# Substitutions in a minibinder against Protein UPS2

The target was Protein UPS2 from Botryosphaeriaceae.

Target sequence: MKIFSTSHDFNYSWDEVSVNNWRKYCPWNEKTPHVIAVDTISRHVDPTTGILRTERLITCKQSAPKWLASFLGGQEVSHVYETSYVDPKSKKVTMTSVNMTWSDLLSVRETVVYKPSAAAPHAKTTFEQNAQIVALCGGWQKVKNSIEQFTVERFQQNATRGREGFEMVLEMSRRAFAQERELRKMHTAKI

Starting binder sequence: GYDEEEVMEAYLEWLIIERRIKRGEDTPEDRARRRQLRARLDEIFEYYDDDPGKIAQIVGSIFFQ

This is the structural model for those sequences.
Amino acid sequence: MKIFSTSHDFNYSWDEVSVNNWRKYCPWNEKTPHVIAVDTISRHVDPTTGILRTERLITCKQSAPKWLASFLGGQEVSHVYETSYVDPKSKKVTMTSVNMTWSDLLSVRETVVYKPSAAAPHAKTTFEQNAQIVALCGGWQKVKNSIEQFTVERFQQNATRGREGFEMVLEMSRRAFAQERELRKMHTAKI
Amino acid sequence: GYDEEEVMEAYLEWLIIERRIKRGEDTPEDRARRRQLRARLDEIFEYYDDDPGKIAQIVGSIFFQ
């Protein structure tokens, strides 16, 4: 078993982050080109707590060497199951993801939390990311350890790209709000 | 030592068969091949028992190329 943990502050309010979180896999996001489909399975507000629970299936393009693809019958996609919770009272977004593809050989469980930054709660959002990686195959302990270590290293690289991609979504959203305000000012001045 | 590409191919074939077995999709031919591949891979990984960096190199090529 290998564990990955990281923390990062976005220079965006929790309100900006929480509204845009579902958009981070948009097809035009250059930093997440491997994500080719996002399907919402369910969405439900708990009437007692007000917590929004969403289930999504994420389809990713899988890049593999040609010799590996031939052994796998040409499979080029993978599936990730994501459950998210938006708690408006505590201002917390929690997202848990598990791989569905190859889940009998490798288990990757990720938890992401977005919460207001302690240092600047109105201007910044703290992102916390934790992943647990378990090789279920391998047959040899040293091989299992190596699979887990390589998965952690690739996960860390992909996590950096994912943060950059979400930064682009947040910036696009901020620009769209600014443009809408300018159009409203122009309309009001016309009257 | 062993040819790295041969090791990678043997290990990948073994993993594919393990997956079929876990899913209940295996054949008697798969189980016979699994035993053959297991014997070969035991020999190879015993040879590299004191070189875990080499095993990591080979395994990494399978999953992260």

Every structure and binding outcome described here came from computation rather than experiment.

## Aspartate 49 to alanine and glycine 60 to alanine

With aspartate 49 and glycine 60 both changed to alanine, the complex was predicted to form about as readily as with the starting design, which remained the reference. Loop residue 49 lost its salt bridge to the target's Lys142 but kept a backbone hydrogen bond to it. In helix 3, Ala60 rested on the target's Ile147 and Phe150, where glycine had only grazed Phe150. The two effects may have cancelled, or both may have been small.

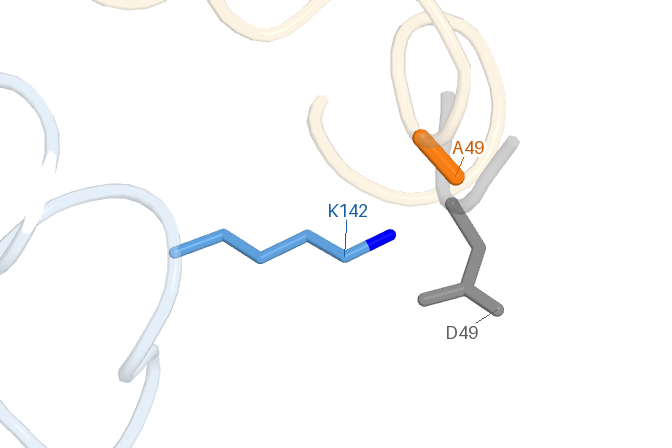
Aspartate 49 to alanine beside the target's Lys142, with the old side chain in gray, the new one in orange and the target in blue. These views use one predicted model apiece and draw its polar contacts as dashes; the text follows the consensus of the predictions, so the two can differ.

## Phenylalanine 45 to methionine

The phenylalanine 45 to methionine variant was predicted to bind more weakly than the reference. Phe45, in helix 2, had lain against the target's Trp140 and Val143. A flexible chain may have filled that site less well than the ring, but the variant could not be placed reliably on the target, so its contacts were unknown.

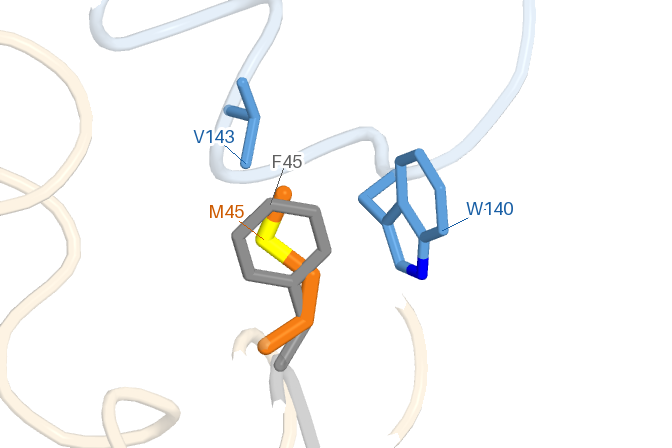
Phenylalanine 45 to methionine, with the target's Trp140 and Val143.

## Phenylalanine 45 to leucine

Predicted binding fell sharply on changing phenylalanine 45 to leucine. Again no dependable bound arrangement emerged. Hydrophobicity alone seemed insufficient beside the target's Trp140 and Val143, suggesting that side-chain shape also mattered.

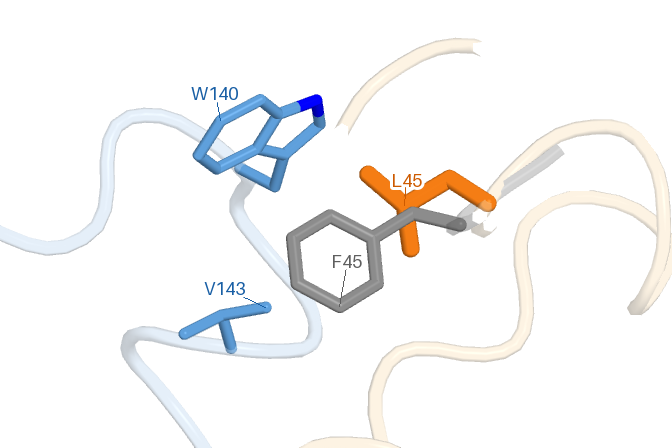
Phenylalanine 45 to leucine, with the variant laid onto the reference pose beside the target's Trp140 and Val143.

## Lysine 22 to isoleucine

In the model, lysine 22 to isoleucine left the binder no better or worse at binding. This helix 1 lysine had only brushed the target's Asp104 and Leu136, and isoleucine brushed Asp104 alone, as befitted a peripheral position. A backbone hydrogen bond from the binder's Phe64 to the target's Arg154 also disappeared, without evident cost.

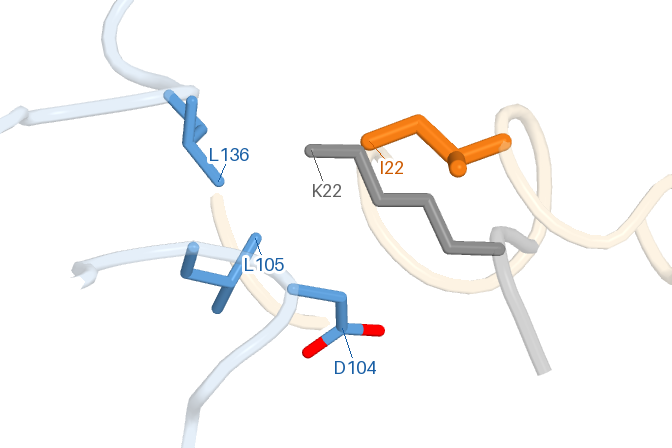
Lysine 22 to isoleucine, with the target's Asp104, Leu105 and Leu136.

## Leucine 12 to phenylalanine and arginine 19 to lysine

After changing leucine 12 to phenylalanine and arginine 19 to lysine, both in helix 1, the complex was expected to form about as readily as before. Leu12 had touched the target's Phe71, and the larger ring reached Leu72 and Trp102 as well. Lys19 preserved the salt bridge to the target's Asp104 but lost arginine's contact with Trp102. The pair brought no net benefit and was not kept.

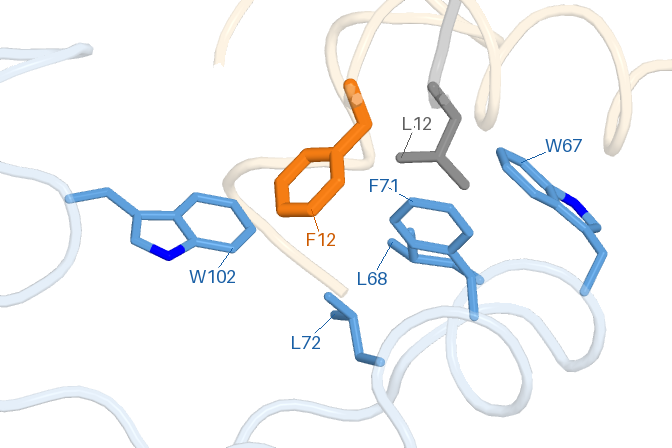
Leucine 12 to phenylalanine among the target's Trp67, Leu68, Phe71, Leu72 and Trp102.

## Glutamine 65 to tyrosine

The glutamine 65 to tyrosine variant and the reference were predicted to bind about equally. The C-terminal glutamine had leaned on the target's Pro65, whereas tyrosine found no lasting partner, so that contact was probably worth little.

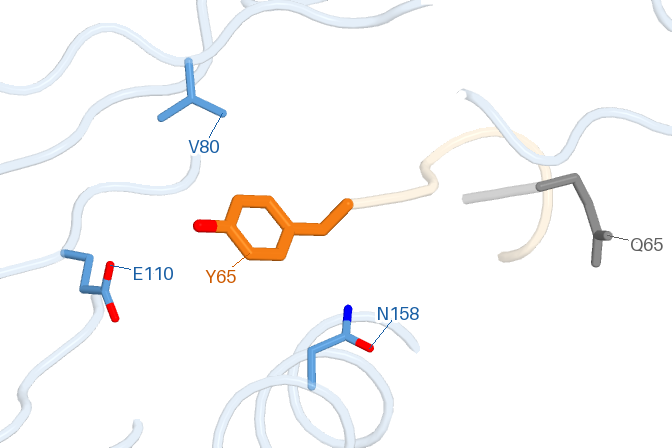
Glutamine 65 to tyrosine, with the old binder laid onto the new pose and the target's Val80, Glu110 and Asn158 drawn.

## Glutamate 9 to methionine

Computed binding held steady with glutamate 9 to methionine. Glu9, in helix 1, had scarcely reached the target's Phe71, while methionine settled against both Trp67 and Phe71. Although methionine generally suits aromatic neighbours, the added contact brought no clear advantage.

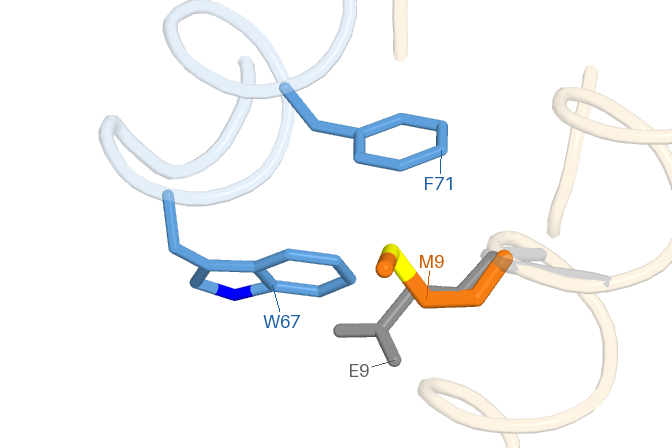
Glutamate 9 to methionine near the target's Trp67 and Phe71, with the old binder laid onto the new pose.

## Alanine 56 to glycine

In the model, alanine 56 to glycine made the binder far better at binding, and this variant became the reference. Ala56, in helix 3, had pressed on the target's Ser146 and Phe150, whereas glycine only skimmed those residues and Ile147. The binder's neighbouring Gln57 now met Phe150, so removing the methyl group may have let the helix seat more comfortably.

Contacts shifted further away too. The binder's Tyr11 traded the target's Val143 for Cys137, its Ile55 also left Val143, and its Asp49 lost the backbone hydrogen bond to Lys142. The contacts alone did not explain so large a gain.

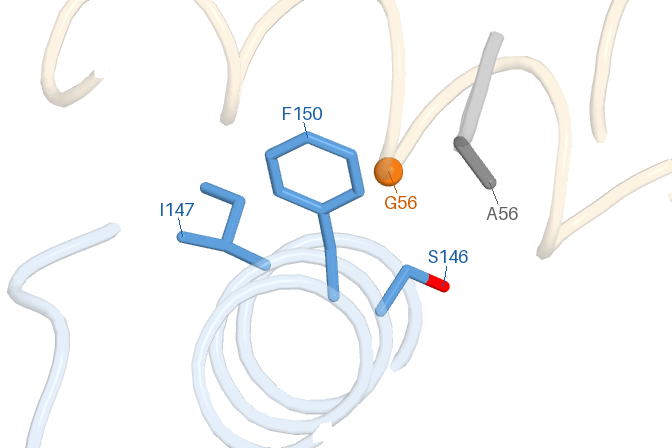
Alanine 56 to glycine, with the target's Ser146, Ile147 and Phe150.

## Glycine 60 to proline

With glycine 60 changed to proline, the complex was predicted to form far less readily. Gly60 had lightly touched the target's Ile147 and Phe150, while proline made no consistent contact. Nearby, the binder's Phe63 lost the target's Leu105 and its Gln65 lost Ala64, although some contacts formed elsewhere. Since alanine had been tolerated here in a paired substitution, the likely problem was proline's ring and missing amide hydrogen distorting helix 3.

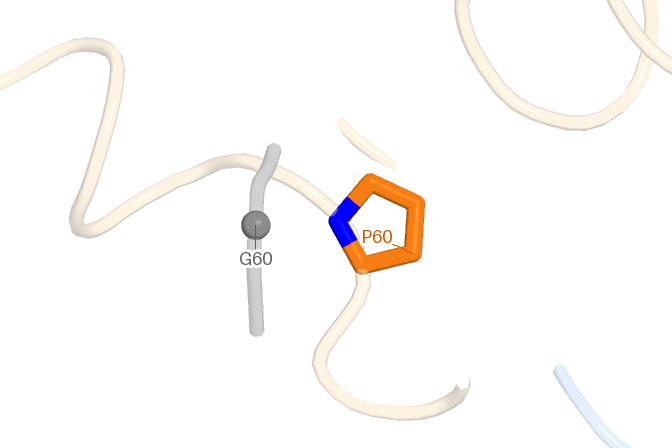
Glycine 60 to proline, with the old binder laid onto the new pose and no target residue near enough to draw.

## Alanine 10 to leucine

The alanine 10 to leucine variant was predicted to bind more tightly than the reference and replaced it, carrying Gly56 along. Neither side chain at this helix 1 position made persistent contact with the target, so the effect was presumably indirect, perhaps through steadier packing within the binder. The adjacent Tyr11 gained the target's Trp140 and Val143 while leaving Cys137, and the binder's Phe63 gained Ile147. In exchange, the binder's Arg38 lost a hydrogen bond to the target's Gly138 backbone, and its Phe64 left Leu106.

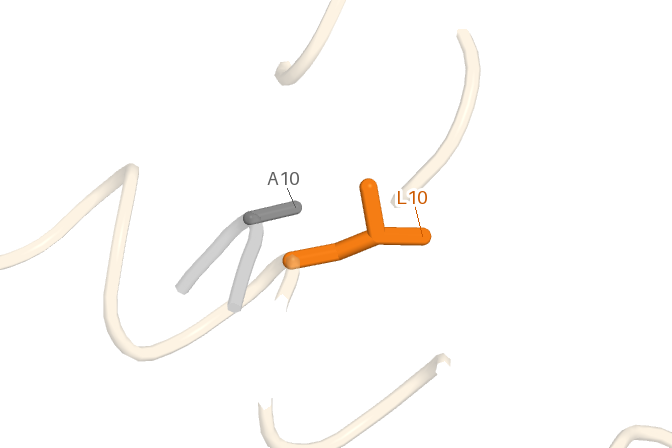
Alanine 10 to leucine, with no target residue close enough to be shown.

## Isoleucine 16 to methionine and isoleucine 55 to leucine

Predicted binding rose with isoleucine 16 to methionine and isoleucine 55 to leucine, and both were carried into the reference. In helix 1, residue 16 moved from the target's Phe71 to Trp102. In helix 3, Leu55 nestled against the target's Val143 and Ser146, where isoleucine had only grazed Ser146.

The binder's Ile62 also reached Trp102, and hydrogen bonds formed from its Arg38 to the target's Gly139 backbone and from its Phe45 backbone to Lys142. Better hydrophobic fit was a plausible cause, but neither substitution could be credited alone.

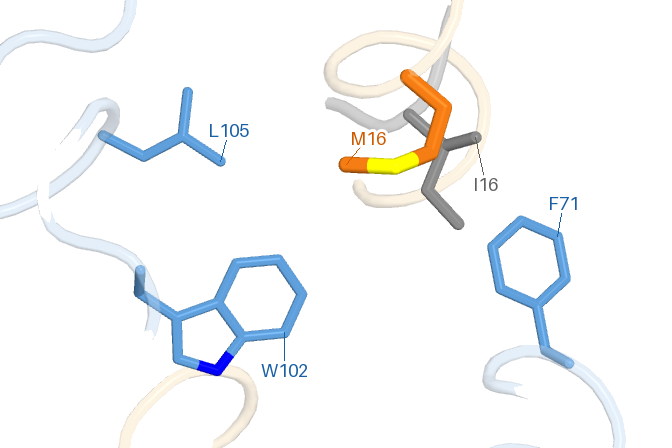
Isoleucine 16 to methionine, with the target's Phe71, Trp102 and Leu105.

## Phenylalanine 45 to aspartate

On changing phenylalanine 45 to aspartate, the complex was expected to form much less readily. Aspartate made a salt bridge with the target's Lys142 but gave up the ring's contacts with Trp140 and Val143 and the backbone hydrogen bond to Lys142. Among other shifts, the binder's Tyr11 lost Ile147 and its Arg38 lost Gly139. An ion pair apparently could not compensate for uncovering this nonpolar patch.

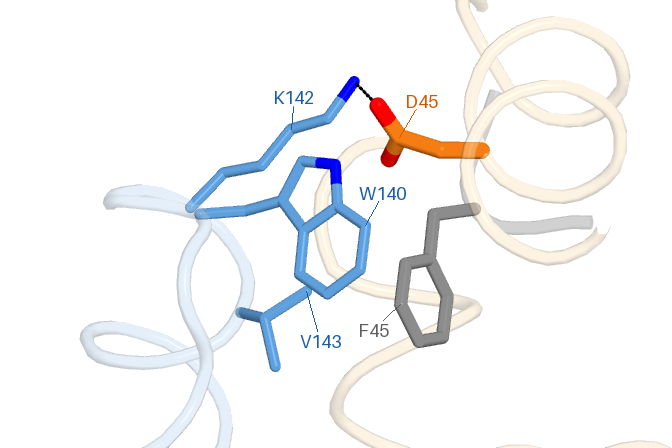
Phenylalanine 45 to aspartate, with the target's Trp140, Lys142 and Val143.

## Phenylalanine 45 to isoleucine

The phenylalanine 45 to isoleucine variant was computed to bind about as well as the reference, which kept Phe45. Isoleucine still covered the target's Trp140 and Val143 and touched Lys142, although the backbone hydrogen bond to Lys142 and the bond from the binder's Arg38 to Gly139 were lost. An aromatic ring thus seemed dispensable if the patch stayed covered. Leucine and methionine had been tried in the starting design, so their poorer showing could have reflected either shape or the surrounding sequence.

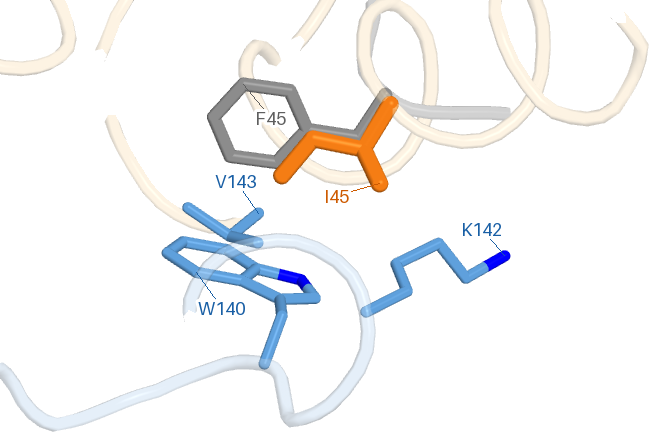
Phenylalanine 45 to isoleucine, with the target's Trp140, Lys142 and Val143.

## Glutamate 9 to leucine

Modelled binding stayed about level with glutamate 9 to leucine. In this reference Glu9 already lay against the target's Trp67, and leucine added Phe71. As with methionine, extra nonpolar contact here appeared to count for little.

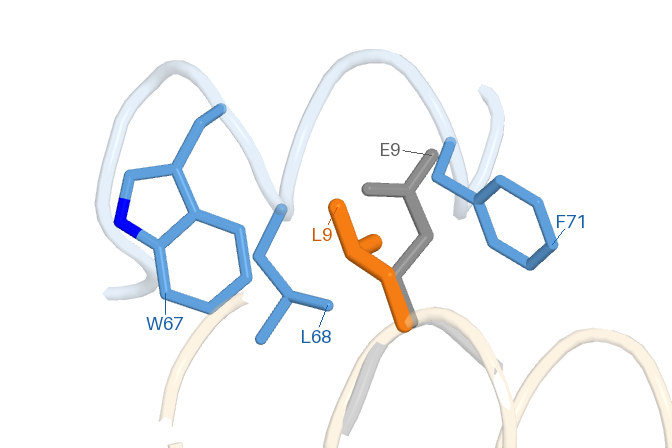
Glutamate 9 to leucine, with the target's Trp67, Leu68 and Phe71.

## Phenylalanine 63 to isoleucine

In the model, phenylalanine 63 to isoleucine left the binder far worse at binding. From helix 3, the ring had spanned the target's Trp102, Leu105, Leu106 and Ile147. Isoleucine kept all but Leu105 and added a backbone hydrogen bond to the target's Gln62. However, the binder's Leu12 and Ile62 both lost Trp102, and its Gln65 lost Leu68. The smaller, branched side chain probably underfilled this hydrophobic site and loosened the packing around it.

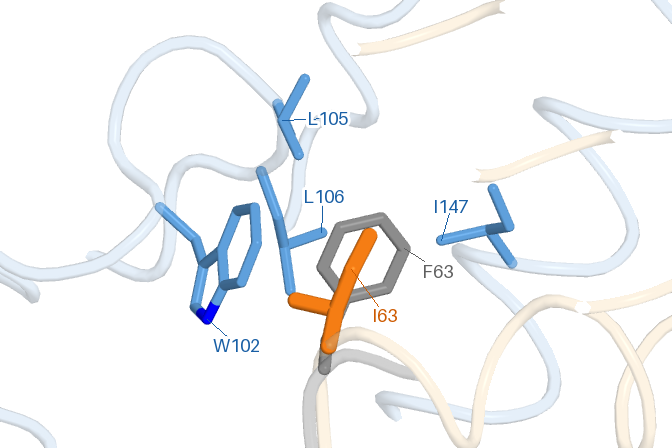
Phenylalanine 63 to isoleucine among the target's Trp102, Leu105, Leu106 and Ile147.

## Tryptophan 14 to leucine and aspartate 42 to isoleucine

With tryptophan 14 changed to leucine and aspartate 42 to isoleucine, the complex was predicted to form less readily. Leu14, in helix 1, still met the target's Trp140, but Ile42, in helix 2, hardly reached it and could not replace aspartate's hydrogen bond. The binder's Tyr11 also lost Trp140, and the hydrogen bonds from its Arg38 and Phe45 disappeared. A loosened grip around Trp140 was the likely cause, though this round could not separate the two substitutions.

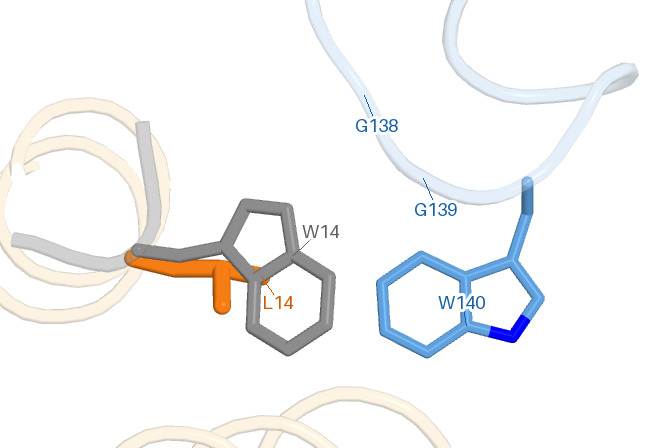
Tryptophan 14 to leucine, with the target's Gly138, Gly139 and Trp140.

## Arginine 19 to glycine

Predicted binding was essentially unchanged by arginine 19 to glycine, and the reference stood. The salt bridge from helix 1 to the target's Asp104 vanished with nothing in its place, suggesting that it had contributed little, as is common for ion pairs exposed to water.

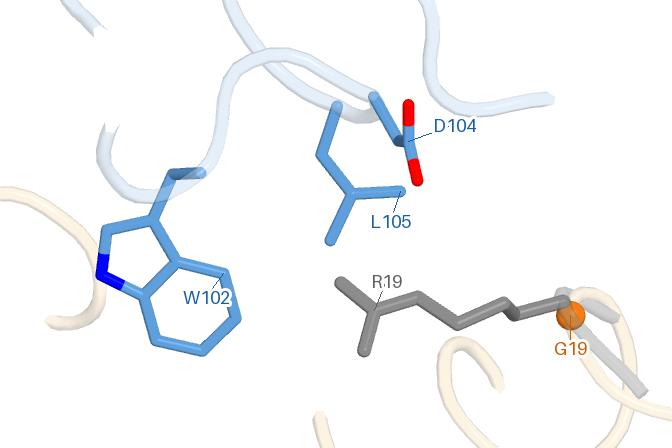
Arginine 19 to glycine, with the target's Trp102, Asp104 and Leu105.

## The resulting design and what the target wanted

The best design combined alanine 10 to leucine, isoleucine 16 to methionine, isoleucine 55 to leucine and alanine 56 to glycine. It was predicted to bind far better than the starting design, with a confidently modelled interface.

Final binder sequence: GYDEEEVMELYLEWLMIERRIKRGEDTPEDRARRRQLRARLDEIFEYYDDDPGKLGQIVGSIFFQ

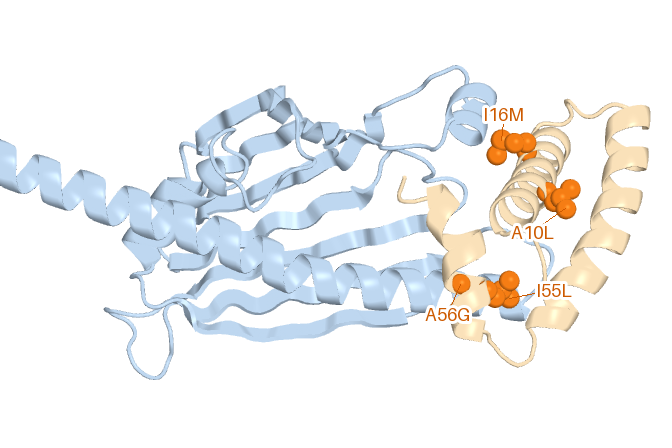
The whole final complex, with the target in pale blue, the binder in pale orange and the side chains that differ from the start as orange spheres.

The predictions favored a binder anchored on two hydrophobic patches. One, formed by the target's Trp102, Leu105, Leu106 and Ile147, preferred a large aromatic ring at binder position 63, with Leu12, Met16 and Ile62 gathered around Trp102. The other, at the target's Trp140 and Val143, called for phenylalanine at position 45, or isoleucine in the later background. The binder's Tyr11, Trp14, Arg38, Leu41 and hydrogen-bonding Asp42 completed the enclosure of Trp140.

The predictions also favored glycine at 56 opposite the target's Ser146 and Phe150, leucine at 10 away from the interface, and Met16 together with Leu55. Binder positions 9, 19, 22 and 65 tolerated the substitutions tried but gained nothing from them. The changes to avoid were proline at 60, isoleucine at 63, the joint replacement of Trp14 and Asp42, and aspartate at 45, along with leucine or methionine there, at least in the starting background.